Side-chain replacements in a minibinder against a Pseudomonadota acetyltransferase

The target is an acetyltransferase from Pseudomonadota, or possibly one domain of it.

Target sequence: MKNEDAMTESTERLIVPVTDLPEEQAASWLGAAEAVHRQLRPAIPDPYAGHMRAMIAQGAEMAVLAEGGLVRAVAVYRCYLTTYRGFRFYVDDLVTDEASRSCGHGEALLGWLRQRAQQRGCQALDLDSGVQRARAHRFYFREGMSITAYSFSQTLVENR

Starting binder sequence: MPKYLEGFNESERKNMLKSAELIVAVIIIEAIKNGDADLLKKTPDELMEVFAQRLLKVDPKADV

Here is the predicted structure of the unmutated complex.
Amino acid sequence: MKNEDAMTESTERLIVPVTDLPEEQAASWLGAAEAVHRQLRPAIPDPYAGHMRAMIAQGAEMAVLAEGGLVRAVAVYRCYLTTYRGFRFYVDDLVTDEASRSCGHGEALLGWLRQRAQQRGCQALDLDSGVQRARAHRFYFREGMSITAYSFSQTLVENR
Amino acid sequence: MPKYLEGFNESERKNMLKSAELIVAVIIIEAIKNGDADLLKKTPDELMEVFAQRLLKVDPKADV
Repeated sequence: MKNEDAMTESTERLIVPVTDLPEEQAASWLGAAEAVHRQLRPAIPDPYAGHMRAMIAQGAEMAVLAEGGLVRAVAVYRCYLTTYRGFRFYVDDLVTDEASRSCGHGEALLGWLRQRAQQRGCQALDLDSGVQRARAHRFYFREGMSITAYSFSQTLVENR
Repeated sequence: MPKYLEGFNESERKNMLKSAELIVAVIIIEAIKNGDADLLKKTPDELMEVFAQRLLKVDPKADV
């Protein structure tokens, strides 16, 4: 990783754990992540940074993969103790920029997430993926994941 | 090796097989919801083939 002594623009691929950074630097990365993140989650309330800070206050974390200061992939995740899986590492979102898809960005970021989960002592890395997301499903099978459960949902607020 | 796994790498095959019961169940639920009587006539292996063909339409190197 280049430090402040590096005098040139970086074109290197970096994984930035945004929520580990001082707030000013984290804010810059949140702004840079928005466009890519909304490719998976278009309905994140505006302002984006405010919503993400509220999630972070509740224990969510973010990491991005960047090239030359441009965000190419976004992950939002949590680690928490459960009654049935010990410490669980849950990935709320994992998305790559469609303009640079098939460049290994998702594989690299998921690999980083596995290492992060292991460092945290998590016994499992879990996520949910919509039944219609065939590209994501093929990727997850390739990356060593399998389907283990149904996800049940009930809408509680209608006609708002 | 089941024929529906042709075109997948070793990790994909392993994890698809581990997931097969839930995959089949999801396709059956979809078929009921959509009124797709032809899908409901298929065997579990044939339903896995339907699922596999959906994945094979995706670039095998495609990212998430």

Every structure and outcome described here is computed, and nothing about binding has been measured.

The first step, Phe51Tyr in the binder's third helix, is predicted to be harmless. The ring still lies against target Phe141, and its new hydroxyl forms a hydrogen bond with target His137. That bond brings no evident advantage, so the starting design remains the running best.

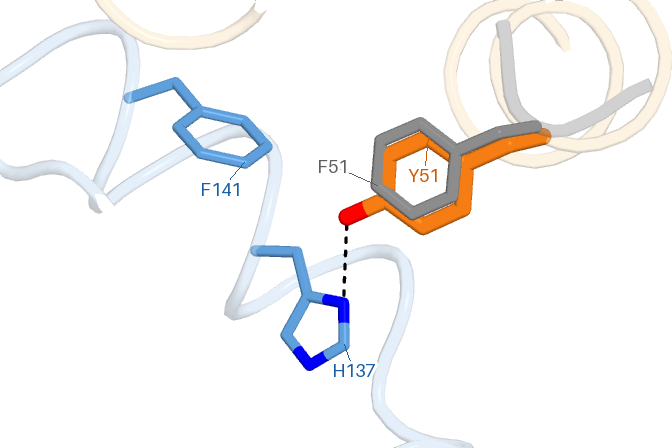
Phe51Tyr beside target His137 and Phe141, with the old side chain in gray, the new one in orange and target residues in blue. Throughout, dashed lines are the polar contacts of just the one model drawn; a bond that most other predictions lack is treated as absent in the text.

Val64His, at the binder's C-terminus, is predicted to be harmful and is dropped. Valine nestles among target Leu94, Ala136, Phe139 and Tyr140. With histidine the pose shifts, and the side chain instead hydrogen-bonds to the backbone of target Val91, Asp92 and Asp128. These polar contacts apparently cannot make up for leaving a hydrophobic pocket.

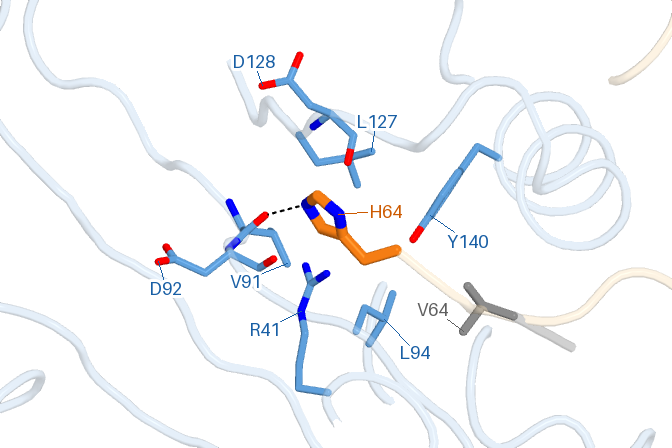
Val64His, with the old binder laid onto the new pose, near target Val91, Asp92, Leu94 and Asp128.

Val26Met, in the binder's first helix, is predicted to be neutral. Both side chains touch target Val131, and the longer one finds no further partner. The running best is unchanged.

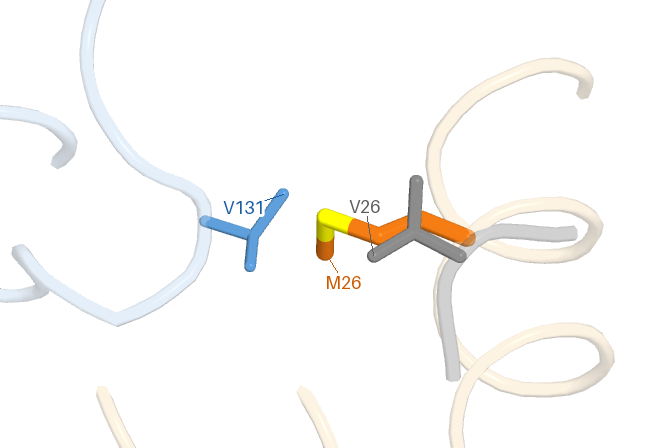
Val26Met beside target Val131.

Together, Asn9His and Leu55Glu are predicted to be very harmful and are discarded. The variant cannot be placed reliably on the target. Binder loop residue Asn9 only grazes target Arg142, whereas Leu55, in the third helix, rests against target Ala134, Arg138 and Phe141. Burying a charge there is the likelier cause, although neither replacement is tested alone.

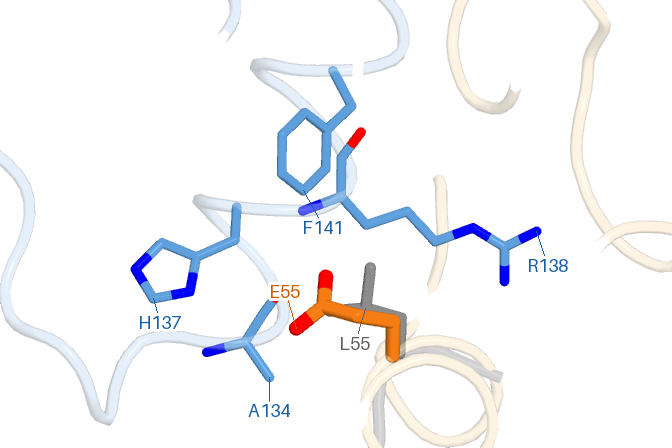
Leu55Glu, overlaid on the earlier pose, near target Ala134, Arg138 and Phe141.

The pair Lys18Tyr and Pro60Trp is predicted to be harmful and is not kept. Position 18, in the first helix, still meets target Ser146, and position 60, in the tail, retains its backbone hydrogen bond to target Arg142. Neither large ring adds a partner, while binder Asp63 and Val64 lose hydrogen bonds to target Glu107 and Arg135, respectively, which suggests a less well seated tail.

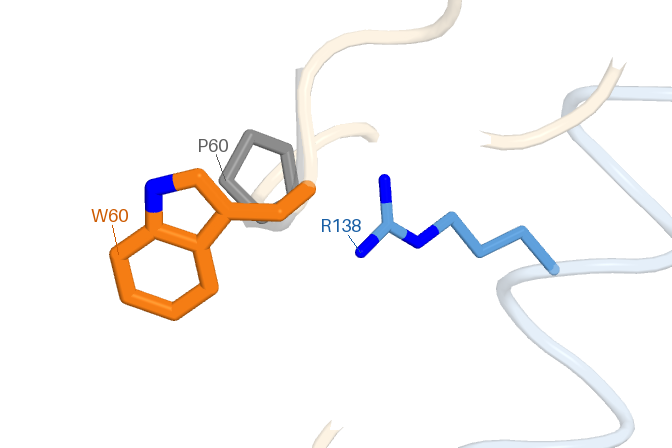
Pro60Trp beside target Arg138.

Combining Lys18Asn with Val58Ser is predicted to be harmless, and the running best stands. Asparagine largely withdraws from target Ser146. In the tail, serine gives up target Ala134 but preserves the contact with target Arg135 and the backbone hydrogen bond to target Arg138. Neither original side chain seems essential.

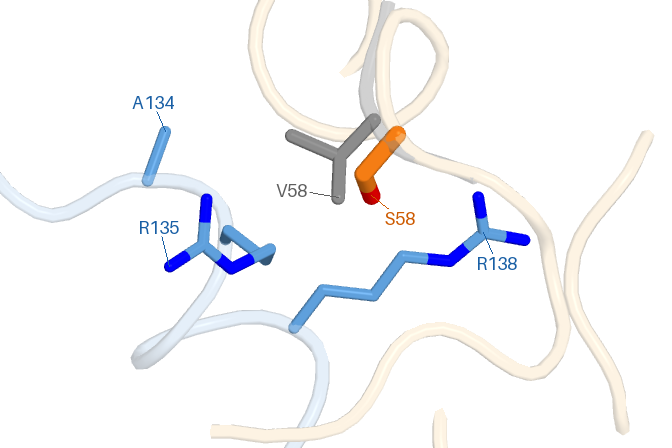
Val58Ser with target Ala134, Arg135 and Arg138.

Glu12Gln with Leu22Ala is predicted to be severely harmful and is rejected. No dependable model of the complex emerges. In the running best, these first-helix residues are well engaged: Glu12 forms a salt bridge with target Arg138, and Leu22 lies along target Ile147 to Tyr150. Losing the charge, the hydrophobic bulk or both could account for the result.

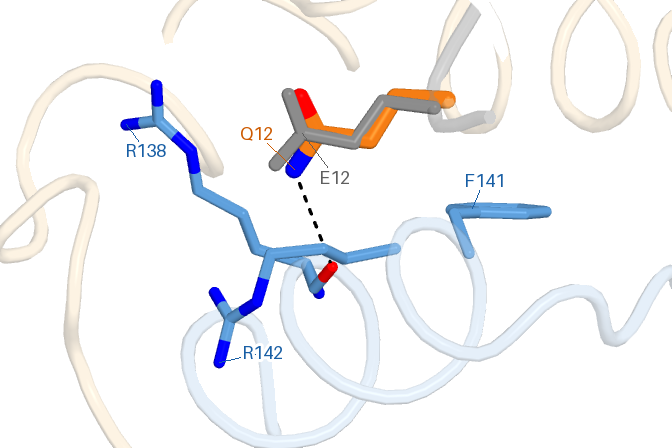
Glu12Gln with target Arg138, Phe141 and Arg142.

On its own, Ser19Tyr is predicted to be very harmful, so serine stays. This small first-helix residue fits against target Phe141 and Ile147 and hydrogen-bonds to the latter's backbone. The tyrosine variant has no trustworthy binding geometry, probably because its ring is too large for so close an approach.

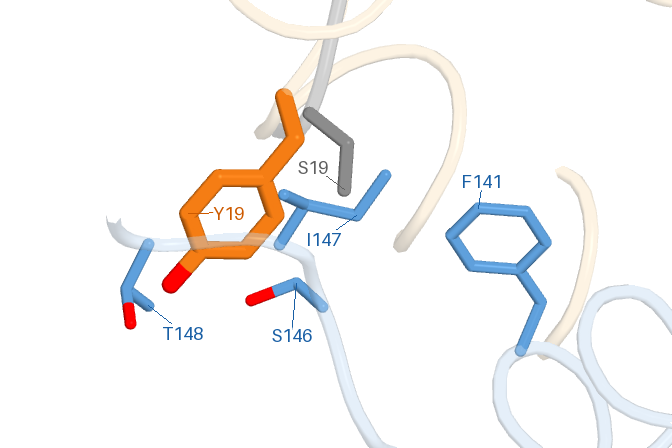
Ser19Tyr, overlaid on the earlier pose, near target Phe141, Ser146 and Ile147.

The next step, Ala25Phe plus Val64Leu, is predicted to be harmful and is set aside. In the first helix, phenylalanine touches target Tyr150 just as alanine does. Leucine occupies valine's pocket, while neighboring binder Asp63 loses contact with target Thr96. Crowding at either site is possible, but the contacts do not settle the cause.

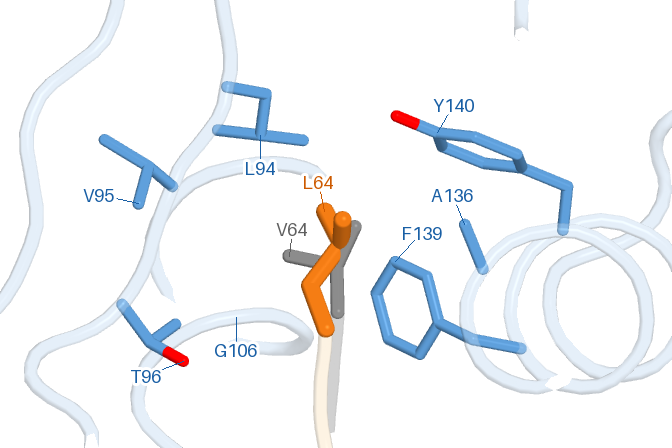
Val64Leu among target Leu94, Ala136, Phe139 and Tyr140.

Phe51Tyr together with Ala62Glu is predicted to be helpful, and both enter the running best. Tyr51 again bonds to target His137. In the tail, Glu62 keeps alanine's contacts and also reaches target Arg101. Binder Asp63 gains a backbone hydrogen bond with that arginine, contact with target Phe139 and a salt bridge to target Arg142, though some other tail contacts are lost. Since Phe51Tyr alone is neutral, the glutamate probably drives the gain, its negative charge suiting a site flanked by target Arg101 and Arg135.

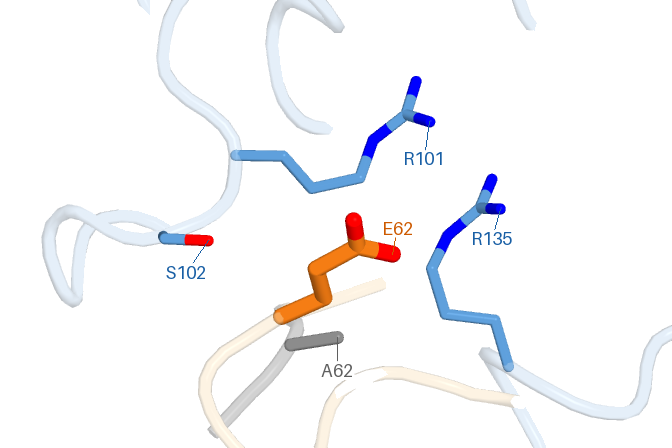
Ala62Glu with target Arg101, Ser102 and Arg135.

Lys61Arg is predicted to make no difference and is not adopted. Either basic side chain at this tail position merely brushes target Arg101 and Ser102, consistent with a minor role.

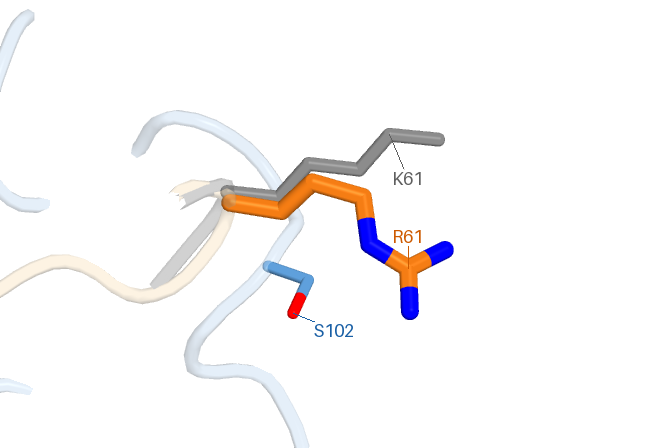
Lys61Arg beside target Ser102.

Introducing Leu55Asp and Glu62Gln is predicted to be highly harmful, and neither is retained. The binder's placement becomes uncertain. Glutamine removes the charge near target Arg101 and Arg135, while aspartate puts an acid where leucine covers target Ala134 and Phe141. Both variants with an acid at position 55 fare badly, but each carries another replacement.

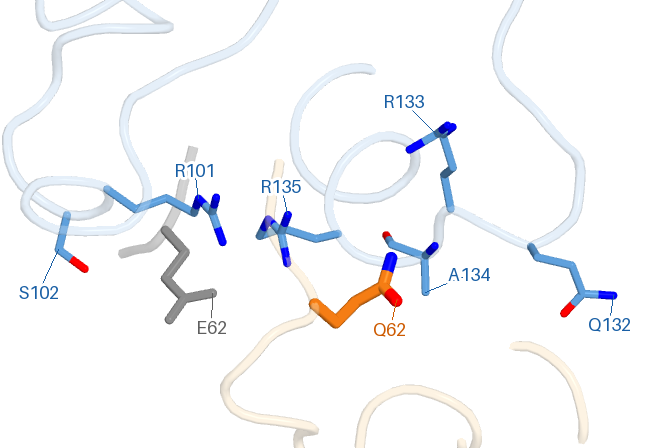
Glu62Gln, overlaid on the earlier pose, near target Arg101, Ser102 and Arg135.

Ser11Ala and Leu56Lys are jointly predicted to be harmless, leaving the running best as it is. In the first helix, alanine still touches target Arg142 but lacks serine's hydrogen bonds to the backbone of target Phe141 and Arg142, which therefore appear dispensable. Position 56, in the third helix, stays at the fringe of target Arg138.

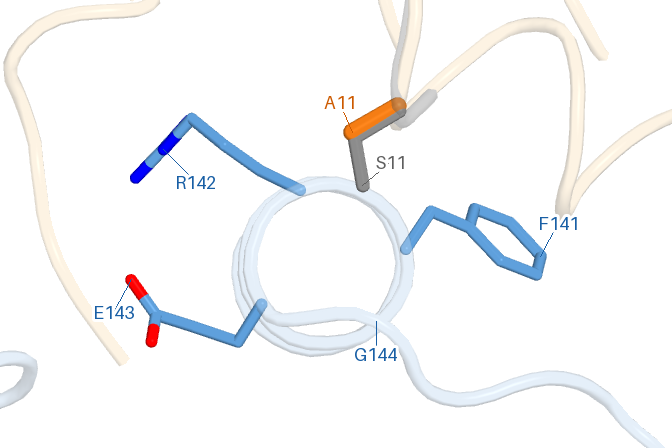
Ser11Ala with target Phe141 and Arg142.

Val26Met paired with Leu56Arg is predicted to be helpful, and both are carried forward. Met26 meets target Val131 as valine does, and Arg56, like leucine, scarcely reaches target Arg138, so the contacts do not explain the gain. Val26Met alone is neutral in the starting design, which suggests a role for Arg56 or for the combination.

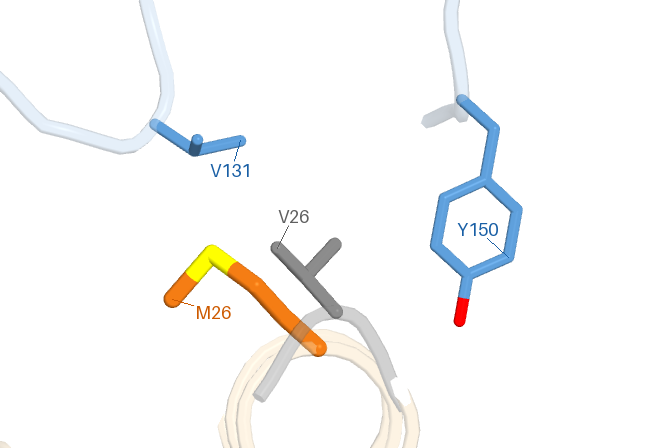
Val26Met with target Val131 and Tyr150.

Phe8Glu and Tyr51Gly, made together, are predicted to be very harmful and are left behind. The complex can no longer be modelled with confidence. In the running best, loop residue Phe8 leans on target Arg138, while Tyr51 covers target Phe141 and bonds to target His137. Losing either ring could be responsible, and glycine may also loosen the third helix.

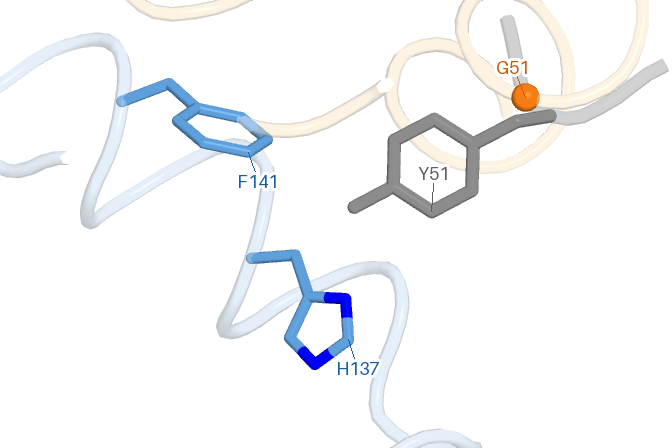
Tyr51Gly, overlaid on the earlier pose, near target His137 and Phe141.

The single replacement Ala25Gly is predicted to be helpful and joins the running best. Without the methyl group, position 25 nearly loses touch with target Tyr150, but the backbone of binder Leu22 gains a hydrogen bond to that tyrosine. Glycine usually destabilizes a helix, yet here it may make room for a better fit.

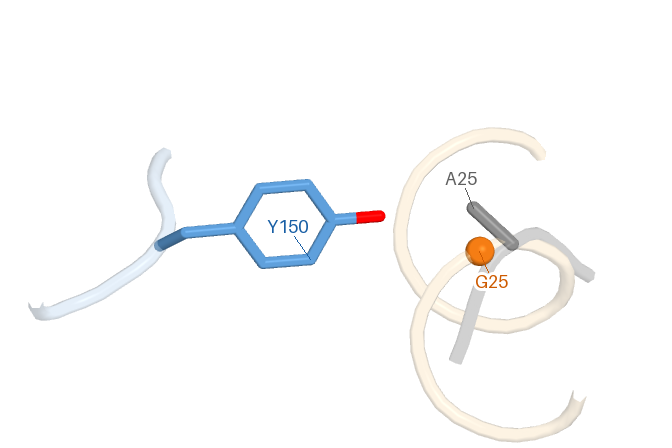
Ala25Gly beside target Tyr150.

Met16Tyr with Val64Leu is predicted to be severely harmful and is rejected. In the first helix, tyrosine meets target Phe141 as methionine does, but binder Ile23 loses contact with target Ile147, hinting that the ring displaces the helix. Leucine stays in the C-terminal pocket and gains a backbone hydrogen bond to target Arg135. Both variants containing Leu64 fare poorly, though neither isolates its effect.

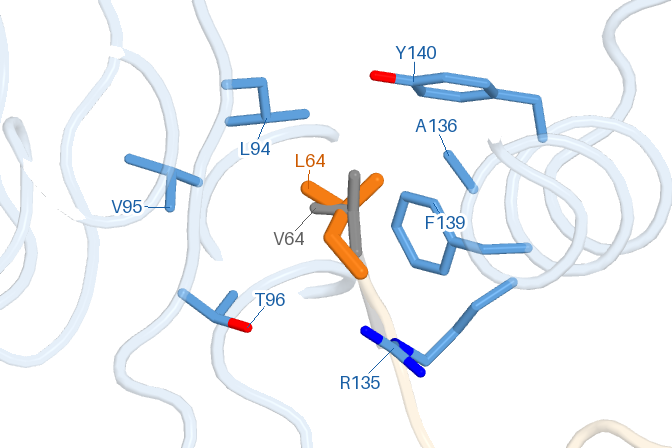
Val64Leu among target Leu94, Arg135, Ala136, Phe139 and Tyr140.

Pairing Ser19Asp with Asp59Glu is predicted to be highly harmful, and the running best stands. Asp19 gains a hydrogen bond to target Ser146 but leaves target Phe141. In the tail, Glu59 gains one to target Ser102, while binder Asp63 loses its contacts with target Arg101 and Phe139. A larger, charged residue may suit the tight site at position 19 poorly, but the disturbed tail could also contribute.

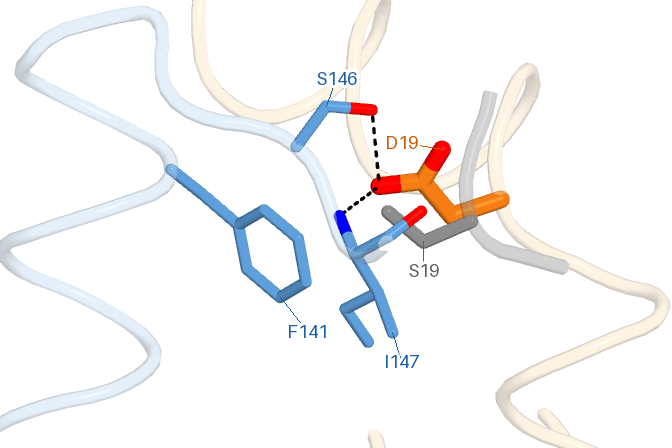
Ser19Asp with target Phe141, Ser146 and Ile147.

The best design overall carries Ala25Gly, Val26Met, Phe51Tyr, Leu56Arg and Ala62Glu. It is predicted to be far better than the starting design, and its interface is modelled with confidence.

Final binder sequence: MPKYLEGFNESERKNMLKSAELIVGMIIIEAIKNGDADLLKKTPDELMEVYAQRLRKVDPKEDV

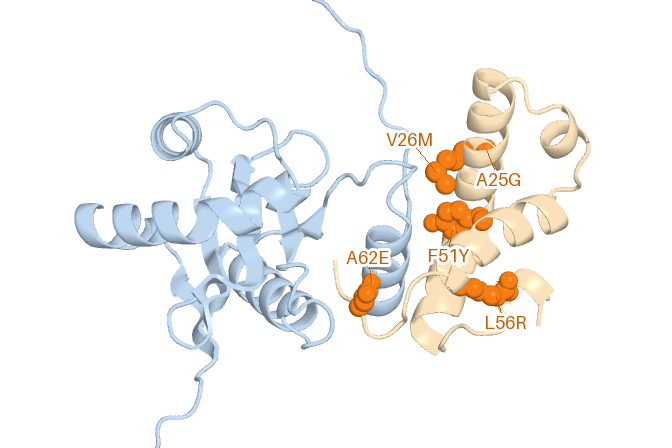
The whole final complex, with the target in pale blue, the binder in pale orange and the side chains that differ from the start as orange spheres.

Against this target, the predictions favor hydrophobic side chains at binder positions 16, 22, 51 and 55, covering the surface around target Phe141 and Ile147, with either phenylalanine or tyrosine at 51. They favor acids at binder positions 12, 62 and 63, facing target Arg101, Arg135, Arg138 and Arg142. Close approaches appear to need small residues: serine at 19, glycine at 25 and valine in the hydrophobic pocket at 64. Met26 and Arg56 are favored as a pair, while binder positions 11, 18, 58 and 61 tolerate modest changes. The predictions argue against tyrosine at 19 and histidine at 64. Less certainly, because the evidence comes from paired replacements, they also disfavor acids at 19 or 55, bulky rings at 16, 18, 25 or 60, and removal of the rings at 8 and 51.